# Substitutions in a minibinder against the arginine repressor

The target is the arginine repressor from Lactobacillaceae, a regulator of the genes for arginine metabolism.

Target sequence: MENDKRRKLIQLLINKKKISTQQELIEQLKENGVEVTQATISRDIRSLNIVKKRDDKGLIYYAQAQVSKENMIWKFYETVEQYVYNVQRIEYINVIHTVPNFANVLTALLDSLEIPEVTGSVAGYDTIMIISSSIDDAMVVEKLFEDHIDASLK

Starting minibinder, 89 residues: SPEEEKQVKKKIKVLKAMLKALPVLKKKVEEYGLKEIKDKDLENVKKALEKALETPPPSEEWLEAVAEAVDAFGELAFDILDRIEEKNQ

Modelled complex:
């Protein structure tokens, strides 16, 4: 059984039912043709960011953790630090140079943050173009990248 | 769909902004006397942007043309700006 298929089934099951224990989850997977150990389930719960929640009657159950905007911002900063070499501004345009094949990943994170100063973006393979509505807005975007670029990658 | 059309329009807006930025880059090349940057280098990037703008979206051909234009513009822009920084010490 491929790990991706098992993990998608776990997410489906916890969304359909309030499952309270790892053993319960193992039984539900078995009913769907997937047999796994408790050790595997424990690793999956951690890697999928599955947490325990309480309903209004006190029942504890597994649920997918909500991704907060604060967590997405930290993920964005971490991704810039790891994968962005440089930013240069040309008036209201920022040109971003990334590790090859990572421009699309960063653009997807950027889109999900819905940064007010970003009017649009487009990715190549190792370059991102970001436009703003004004030079002042583009300067905000430039600083956002400059503050988190790892100088050792230059 | 309406959302897909919105995203295509945003990409086209970015490509048009890049095309308008080429004269700004050319002015910098002239201002700093960057002899290593040829008019042909700017013309090649202009042609890549025009190809992307003339290719009907959405299609794989269009997405490829967009990616090539974005990378070509970025390479030229960083080459110019790095040389300016070297002259400014």
């Amino acid at each position: 059984m491929e790990n991706d298929k098992r993990r998608k089934l776990i997410q489906l099951l916890i969304n359909k039912k309030k499952i309270s224990t790892q053993q319960e989850l193992i039984e539900q997977l078995k009913e769907n043709g997937v047999e796994v150990t408790q050790a595997t389930i424990s690793r999956d719960i951690r890697s999928l960011n599955i947490v325990k929640k309480r309903d209004d009657k006190g029942l504890i159950y597994y649920a997918q953790a909500q991704v907060s905007k604060e967590n997405m911002i930290w993920k964005f900063y971490e991704t810039v630090e790891q994968y962005v070499y440089n930013v240069q501004r040309i008036e209201y345009i920022n040109v971003i140079h990334t590790v090859p094949n990572f421009a699309n990943v960063l653009t997807a994170l950027l889109d999900s943050l819905e940064i007010p100063e970003v009017t649009g973006s487009v990715a190549g393979y190792d370059t991102i173009m970001i436009i703003s509505s004004s030079i002042d807005d583009a300067m905000v975007v430039e600083k956002l990248f400059e503050d988190h670029i790892d100088a050792s990658l230059k | 769909s309406p959302e897909e059309e919105k995203q295509v329009k945003k990409k086209i807006k970015v490509l048009k902004a890049m095309l308008k930025a080429l004269p700004v880059l050319k002015k910098k090349v002239e201002e700093y006397g960057l002899k290593e940057i040829k008019d042909k280098d700017l013309e090649n990037v202009k042609k890549a942007l025009e190809k992307a703008l003339e290719t009907p979206p959405p299609s794989e051909e269009w997405l490829e043309a967009v990616a090539e234009a974005v990378d070509a513009f970025g390479e030229l822009a960083f080459d110019i700006l790095d040389r300016i920084e070297e002259k400014n010490q």

The site is a set of strands with exposed hydrophobic side chains, including the target's I90, V95, V122, M129 and I131, bordered by loops at E91–Y92 and G124–D126. The binder covers it with helix 1, which presents V14 and M18, and helix 3, which presents V70, D71, F73 and F78.

However plausible they look, the structures and binding effects here are computed, not measured. Each step makes substitutions in the working design, the best binder so far, and is compared with it.

## Step 1: K to F at position 13, F to Y at position 78

Changing K to F at position 13 and F to Y at position 78 leaves the ranking about the same. On helix 1, F13 meets the target's T119 and I131, as lysine does. On helix 3, Y78 keeps the target's N86, Q88 and H97 but loses V95 and I96. Neither substitution is kept.

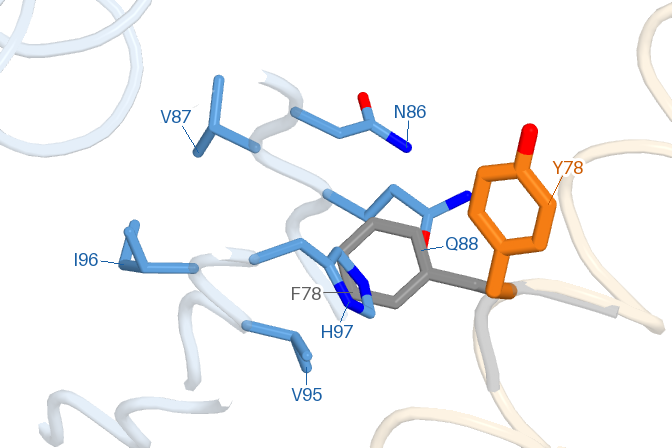
F to Y at position 78, with the old side chain gray, the new one orange, and target residues including N86, Q88 and H97 blue. Dashes in these pictures mark polar contacts in a single prediction; some don't hold up in repeat predictions, and the text doesn't count them.

## Step 2: A to I at position 21, D to Y at position 71

With A to I at position 21 and D to Y at position 71, the design ranks lower. I21 on helix 1 reaches further than alanine, settling against the target's I90, E91 and I93. Y71 still touches the target's Y125 and D126 but lacks aspartate's hydrogen bonds to their backbone. That loss may outweigh the added packing, and both substitutions are dropped.

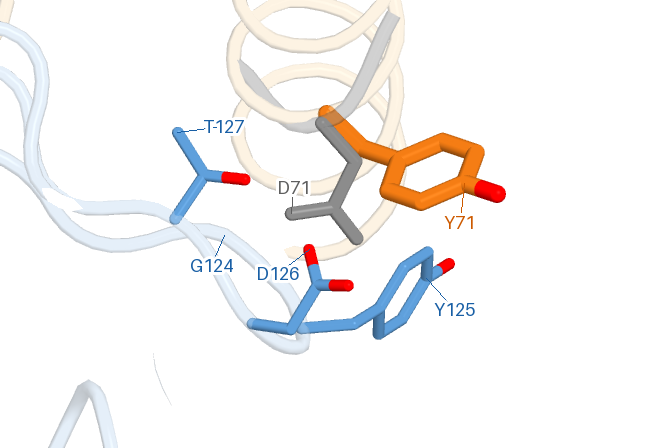
D to Y at position 71, beside target residues G124 through T127.

## Step 3: P to S at position 2, L to Y at position 81

P to S at position 2 and L to Y at position 81 make the design more likely to bind, by the model. Position 2 has no lasting contact with the target in either form. On helix 3, Y81 keeps leucine's contact with the target's Q88 and adds I90, while the binder's F73 picks up the target's V95. The broader ring may cover the strands better, though the substitutions are not tested separately. Both enter the working design.

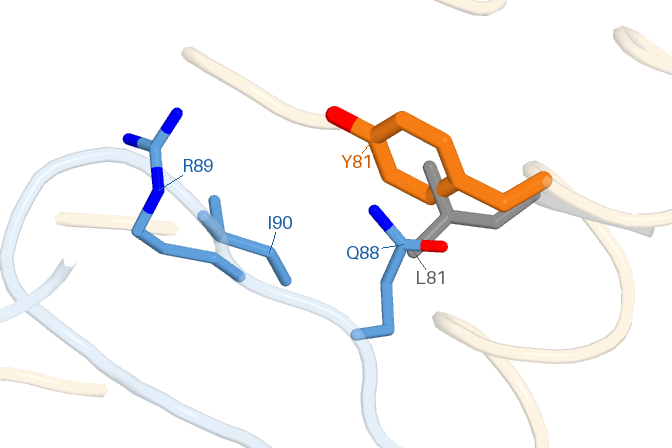
L to Y at position 81, with the target's Q88, R89 and I90.

## Step 4: A to N at position 67, D to M at position 71

The design ranks far lower after A to N at position 67 and D to M at position 71. In the working design, both helix 3 residues rest on the target's G124 and Y125, and D71 hydrogen bonds to the target backbone from Y125 to T127. The variant cannot be placed reliably, so its contacts are unknown. Methionine's side chain cannot replace those bonds, and asparagine might crowd the loop. The pair is discarded.

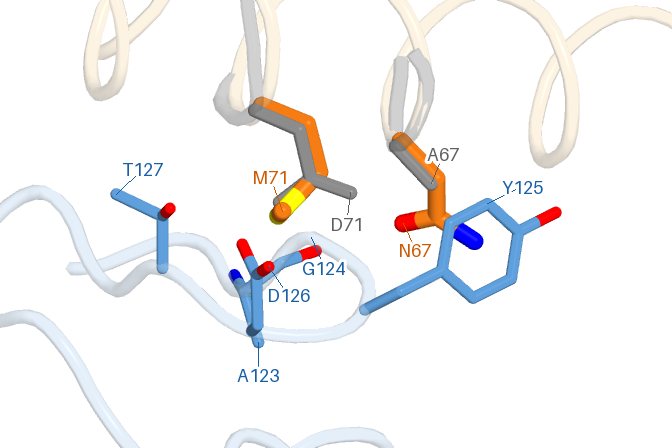
D to M at position 71 and A to N at position 67, overlaid on the earlier design's pose beside target residues A123 through T127.

## Step 5: V to A at position 14, D to Y at position 71

Combining V to A at position 14 with D to Y at position 71 makes binding far less likely, by the model. V14 spans the target's G120, S121, V122, M129 and I131, whereas alanine reaches only V122 and I131. Y71 merely grazes the target's D126. Thinner hydrophobic packing and lost hydrogen bonds could both contribute, and the working design stays as it is.

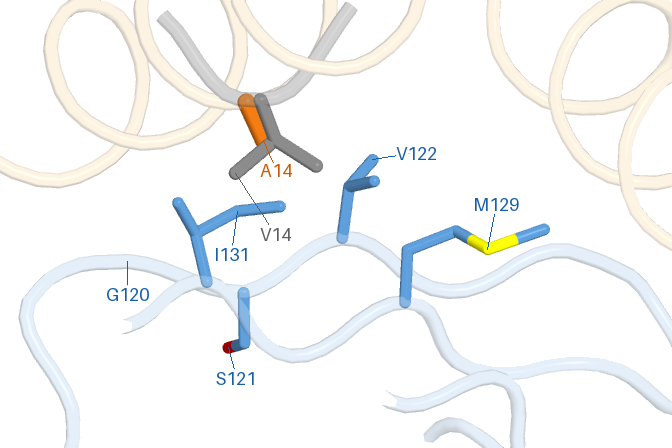
V to A at position 14, among target residues including V122, M129 and I131.

## Step 6: L to F at position 42

L to F at position 42 ranks higher and is carried forward. This helix 2 position makes no sustained contact with the target before or after, and the binder's K13 actually loses the target's T119. The contacts do not explain the gain, though better packing within the binder is one possibility.

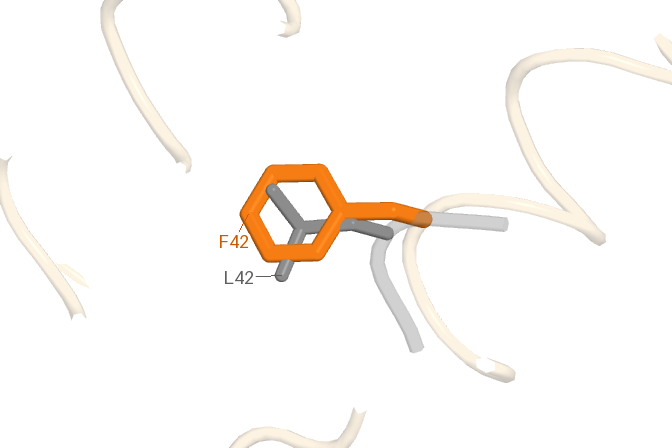
L to F at position 42, with no target residue near enough to draw.

## Step 7: E to K at position 75, Y to L at position 81

A variant with E to K at position 75 and Y to L at position 81 ranks lower and is set aside. Position 75 on helix 3 stays out of the interface. The restored L81 touches the target's Q88 and I90, whereas Y81 in the working design now touches only Q88. Reversing part of step 3 may be the cost, but the contacts do not show why.

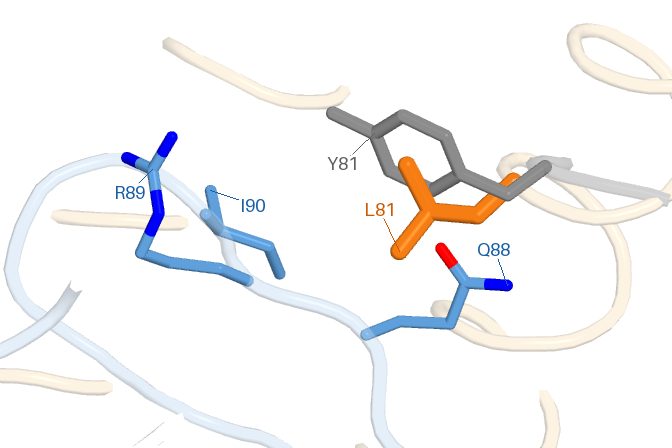
Y to L at position 81, next to the target's Q88, R89 and I90.

## Step 8: K to L at position 13

The ranking hardly moves with K to L at position 13. Both side chains lie against the target's I131, suggesting that lysine's hydrocarbon stem already supplies what leucine offers. K13 stays.

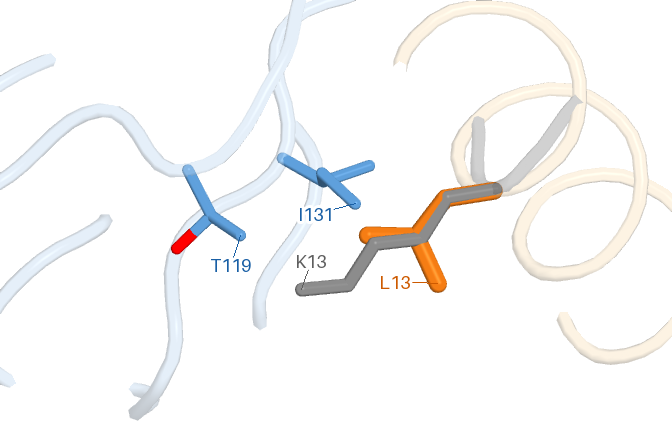
K to L at position 13, with the target's T119 and I131.

## Step 9: E to K at position 86

E to K at position 86 leaves the design about as likely to bind, by the model. Neither residue, late in helix 3, engages the target, which may be why reversing the charge matters so little. The substitution is not adopted.

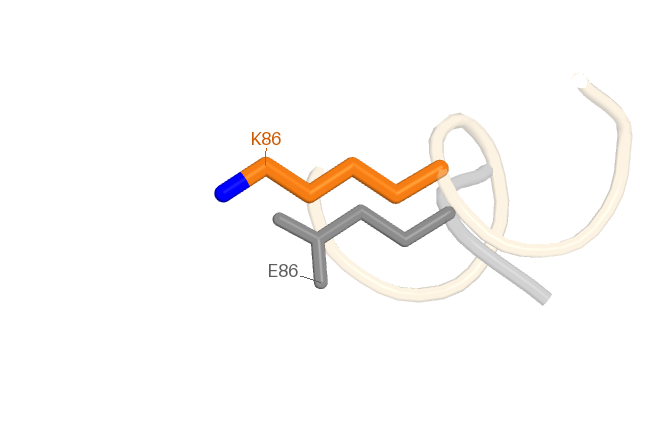
E to K at position 86, with no target residue within drawing range.

## Step 10: A to L at position 17, F to S at position 78

Together, A to L at position 17 and F to S at position 78 rank lower. L17 on helix 1 keeps the target's Y92 and gains I131, which the binder's K13 loses. S78 trades phenylalanine's broad contact with the target's N86, Q88 and V95 through H97 for a backbone hydrogen bond to Q88. Either rearrangement could be responsible, and neither substitution is retained.

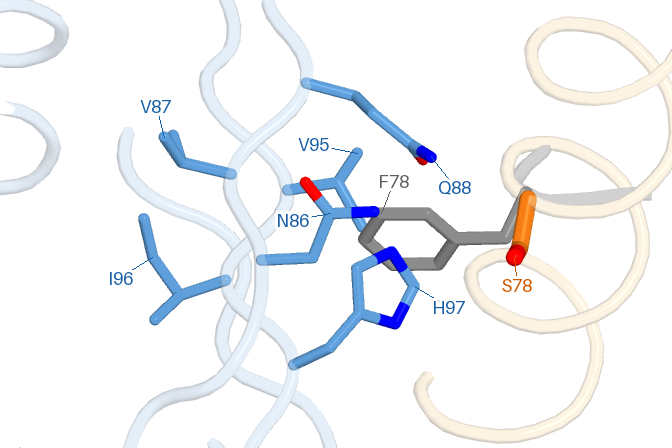
F to S at position 78, facing target residues N86 through Q88 and V95 through H97.

## Step 11: K to E at position 20, E to K at position 75

With K to E at position 20 and E to K at position 75, the design ranks higher. K20 on helix 1 has no regular partner on the target, but E20 hydrogen bonds to the target's Y92, a natural pairing for a carboxylate and a tyrosine. Position 75 still makes no stable contact. The new bond is a plausible cause, although it is not isolated. Both substitutions join the working design.

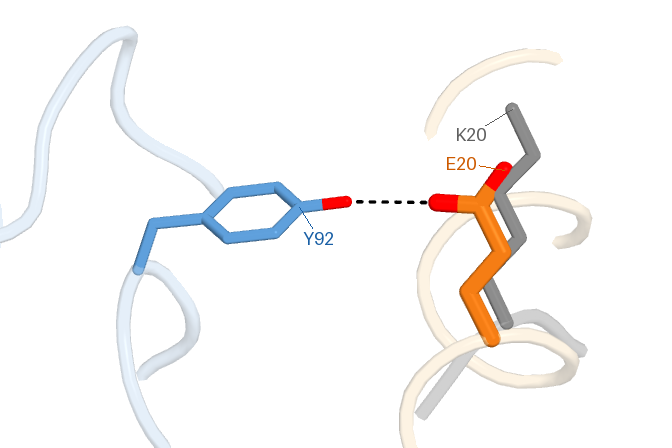
K to E at position 20, beside the target's Y92.

## Step 12: V to I at position 14, D to Y at position 71

Binding becomes far less likely, by the model, with V to I at position 14 and D to Y at position 71. I14 preserves most of valine's contacts but loses the target's M129. Y71 leans on the target's D126 without hydrogen bonding to the loop, and the binder's A67 parts from the target's G124. A loosened hold on this loop probably contributes. Both are rejected.

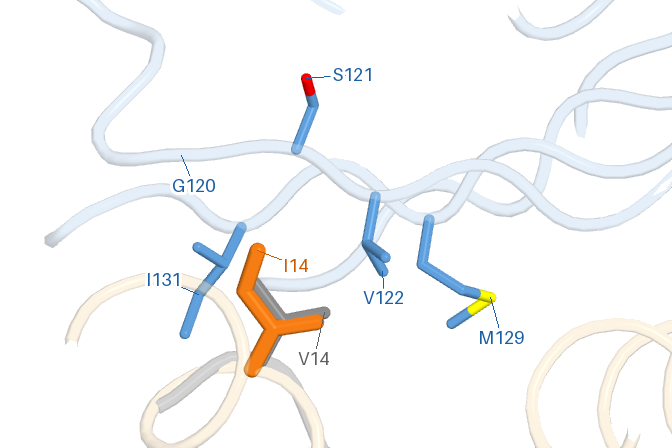
V to I at position 14, with the target's G120 through V122, M129 and I131.

## Step 13: A to L at position 21, Y to N at position 81

A to L at position 21 and Y to N at position 81 rank about level with the working design, which is kept. Where A21 only brushes the target's I93, L21 covers I90 through I93. N81 still meets the target's Q88, and the binder's A77 gains a backbone hydrogen bond to that residue. The substitutions may offset each other or may both be neutral.

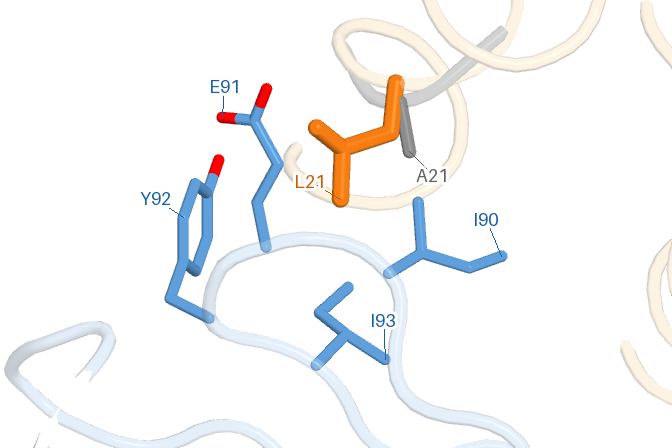
A to L at position 21, alongside target residues I90 through I93.

## Step 14: V to Y at position 24, D to L at position 71

Substituting V to Y at position 24 and D to L at position 71 sends the ranking far lower. Beforehand, V24 on helix 1 sits against the target's I90 and E91, and D71 bonds to the target backbone from Y125 to T127. Afterwards, the model finds no trustworthy arrangement of the complex. Leucine's side chain cannot form those bonds, and tyrosine may add too much bulk. Neither is kept.

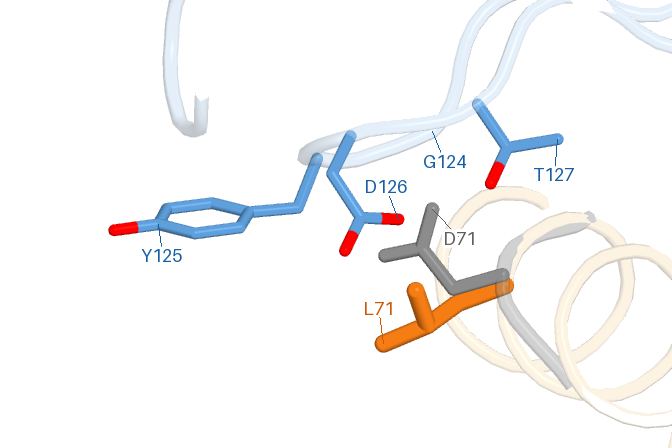
D to L at position 71, superimposed on the earlier design's pose near target residues G124 through T127.

## Step 15: V to M at position 14

On its own, V to M at position 14 ranks far lower, so valine stays. M14 keeps all of valine's partners and adds the target's I130. However, the binder's K13, E20 and V70 lose their links to the target's I131, Y92 and M129, respectively. The longer side chain seems to fit at the expense of the surrounding interface.

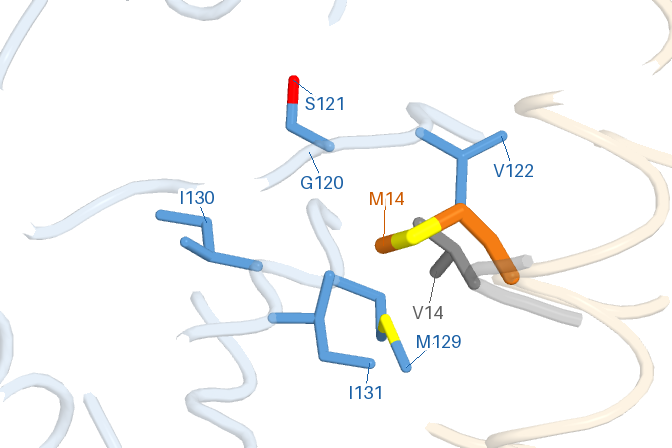
V to M at position 14, amid target residues G120 through V122 and M129 through I131.

## Step 16: V to I at position 14, A to K at position 67

V to I at position 14 with A to K at position 67 is less likely to bind, by the model. I14 matches valine's contacts, K67 adds the target's Y125 to alanine's contact with G124, and the binder's E64 hydrogen bonds to that tyrosine. Only the contact between the binder's K13 and the target's I131 disappears, so the contacts give no clear explanation. The pair is dropped.

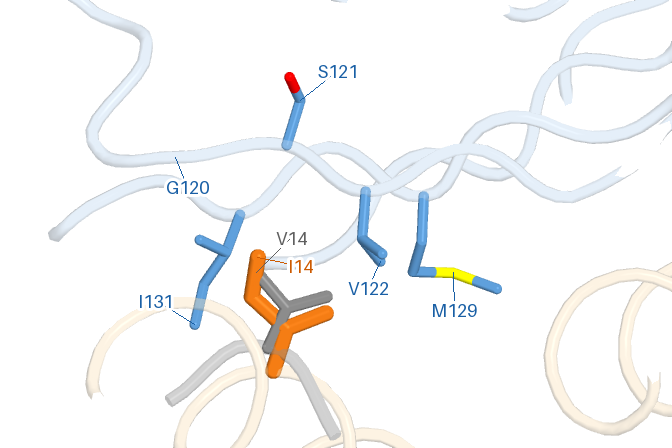
V to I at position 14, near target residues including V122, M129 and I131.

## Step 17: F to A at position 78, Y to F at position 81

After F to A at position 78 and Y to F at position 81, the design ranks about the same. A78 only skims the target's Q88 and H97, giving up extensive packing, while F81 keeps the target's Q88 and adds I90. Either F81 compensates or F78 matters less than its contacts suggest. The working design is unchanged.

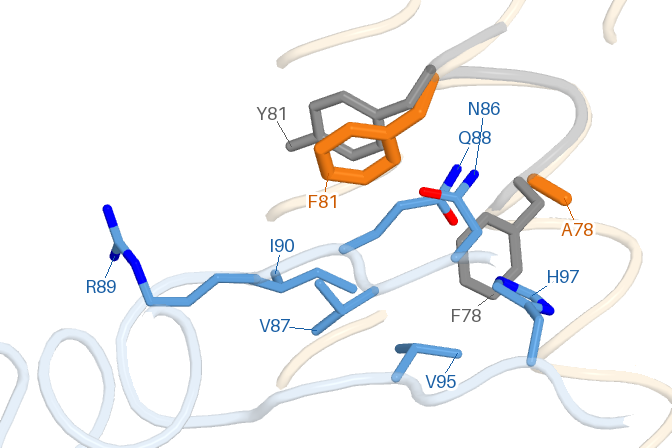
F to A at position 78 and Y to F at position 81, with target residues including Q88, I90 and H97.

## The final design

The best design overall comes from step 11 and ranks far higher than the start, with a confidently predicted interface. It carries P to S at position 2, K to E at position 20, L to F at position 42, E to K at position 75 and L to Y at position 81.

Final sequence: SSEEEKQVKKKIKVLKAMLEALPVLKKKVEEYGLKEIKDKDFENVKKALEKALETPPPSEEWLEAVAEAVDAFGKLAFDIYDRIEEKNQ

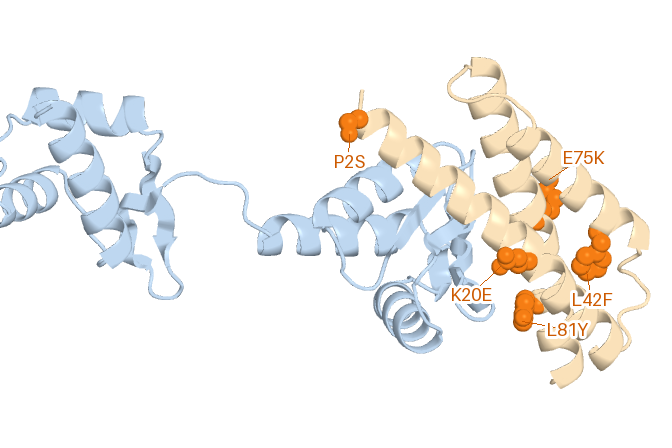
The final complex, with the target pale blue, the binder pale orange, and side chains that differ from the start as orange spheres.

## What this target wants from a binder

The predictions favor a closely fitted hydrophobic face with polar anchors at its edges. Binder position 14 prefers compact valine: methionine alone ranks far lower, and every pair containing alanine or isoleucine there also loses ground. The binder's M18, L25, V70 and F73 complete this face, though they are never varied.

At position 71, the predictions favor aspartate, which hydrogen bonds to the target's loop backbone despite the like charge of the target's nearby D126. Every variant with tyrosine, methionine or leucine there ranks lower, usually far lower, although each carries a second substitution. Beside the same loop, alanine remains the safest choice at binder position 67.

The favored design also has E20 to pair with the target's Y92, Y81 against the target's Q88, and F42 outside the interface. Binder positions 13, 78 and 86 tolerate some variation. Above all, the predictions argue against adding bulk just to gain contacts, particularly where it disturbs the fit around the binder's V14 or sacrifices the hydrogen bonds of its D71.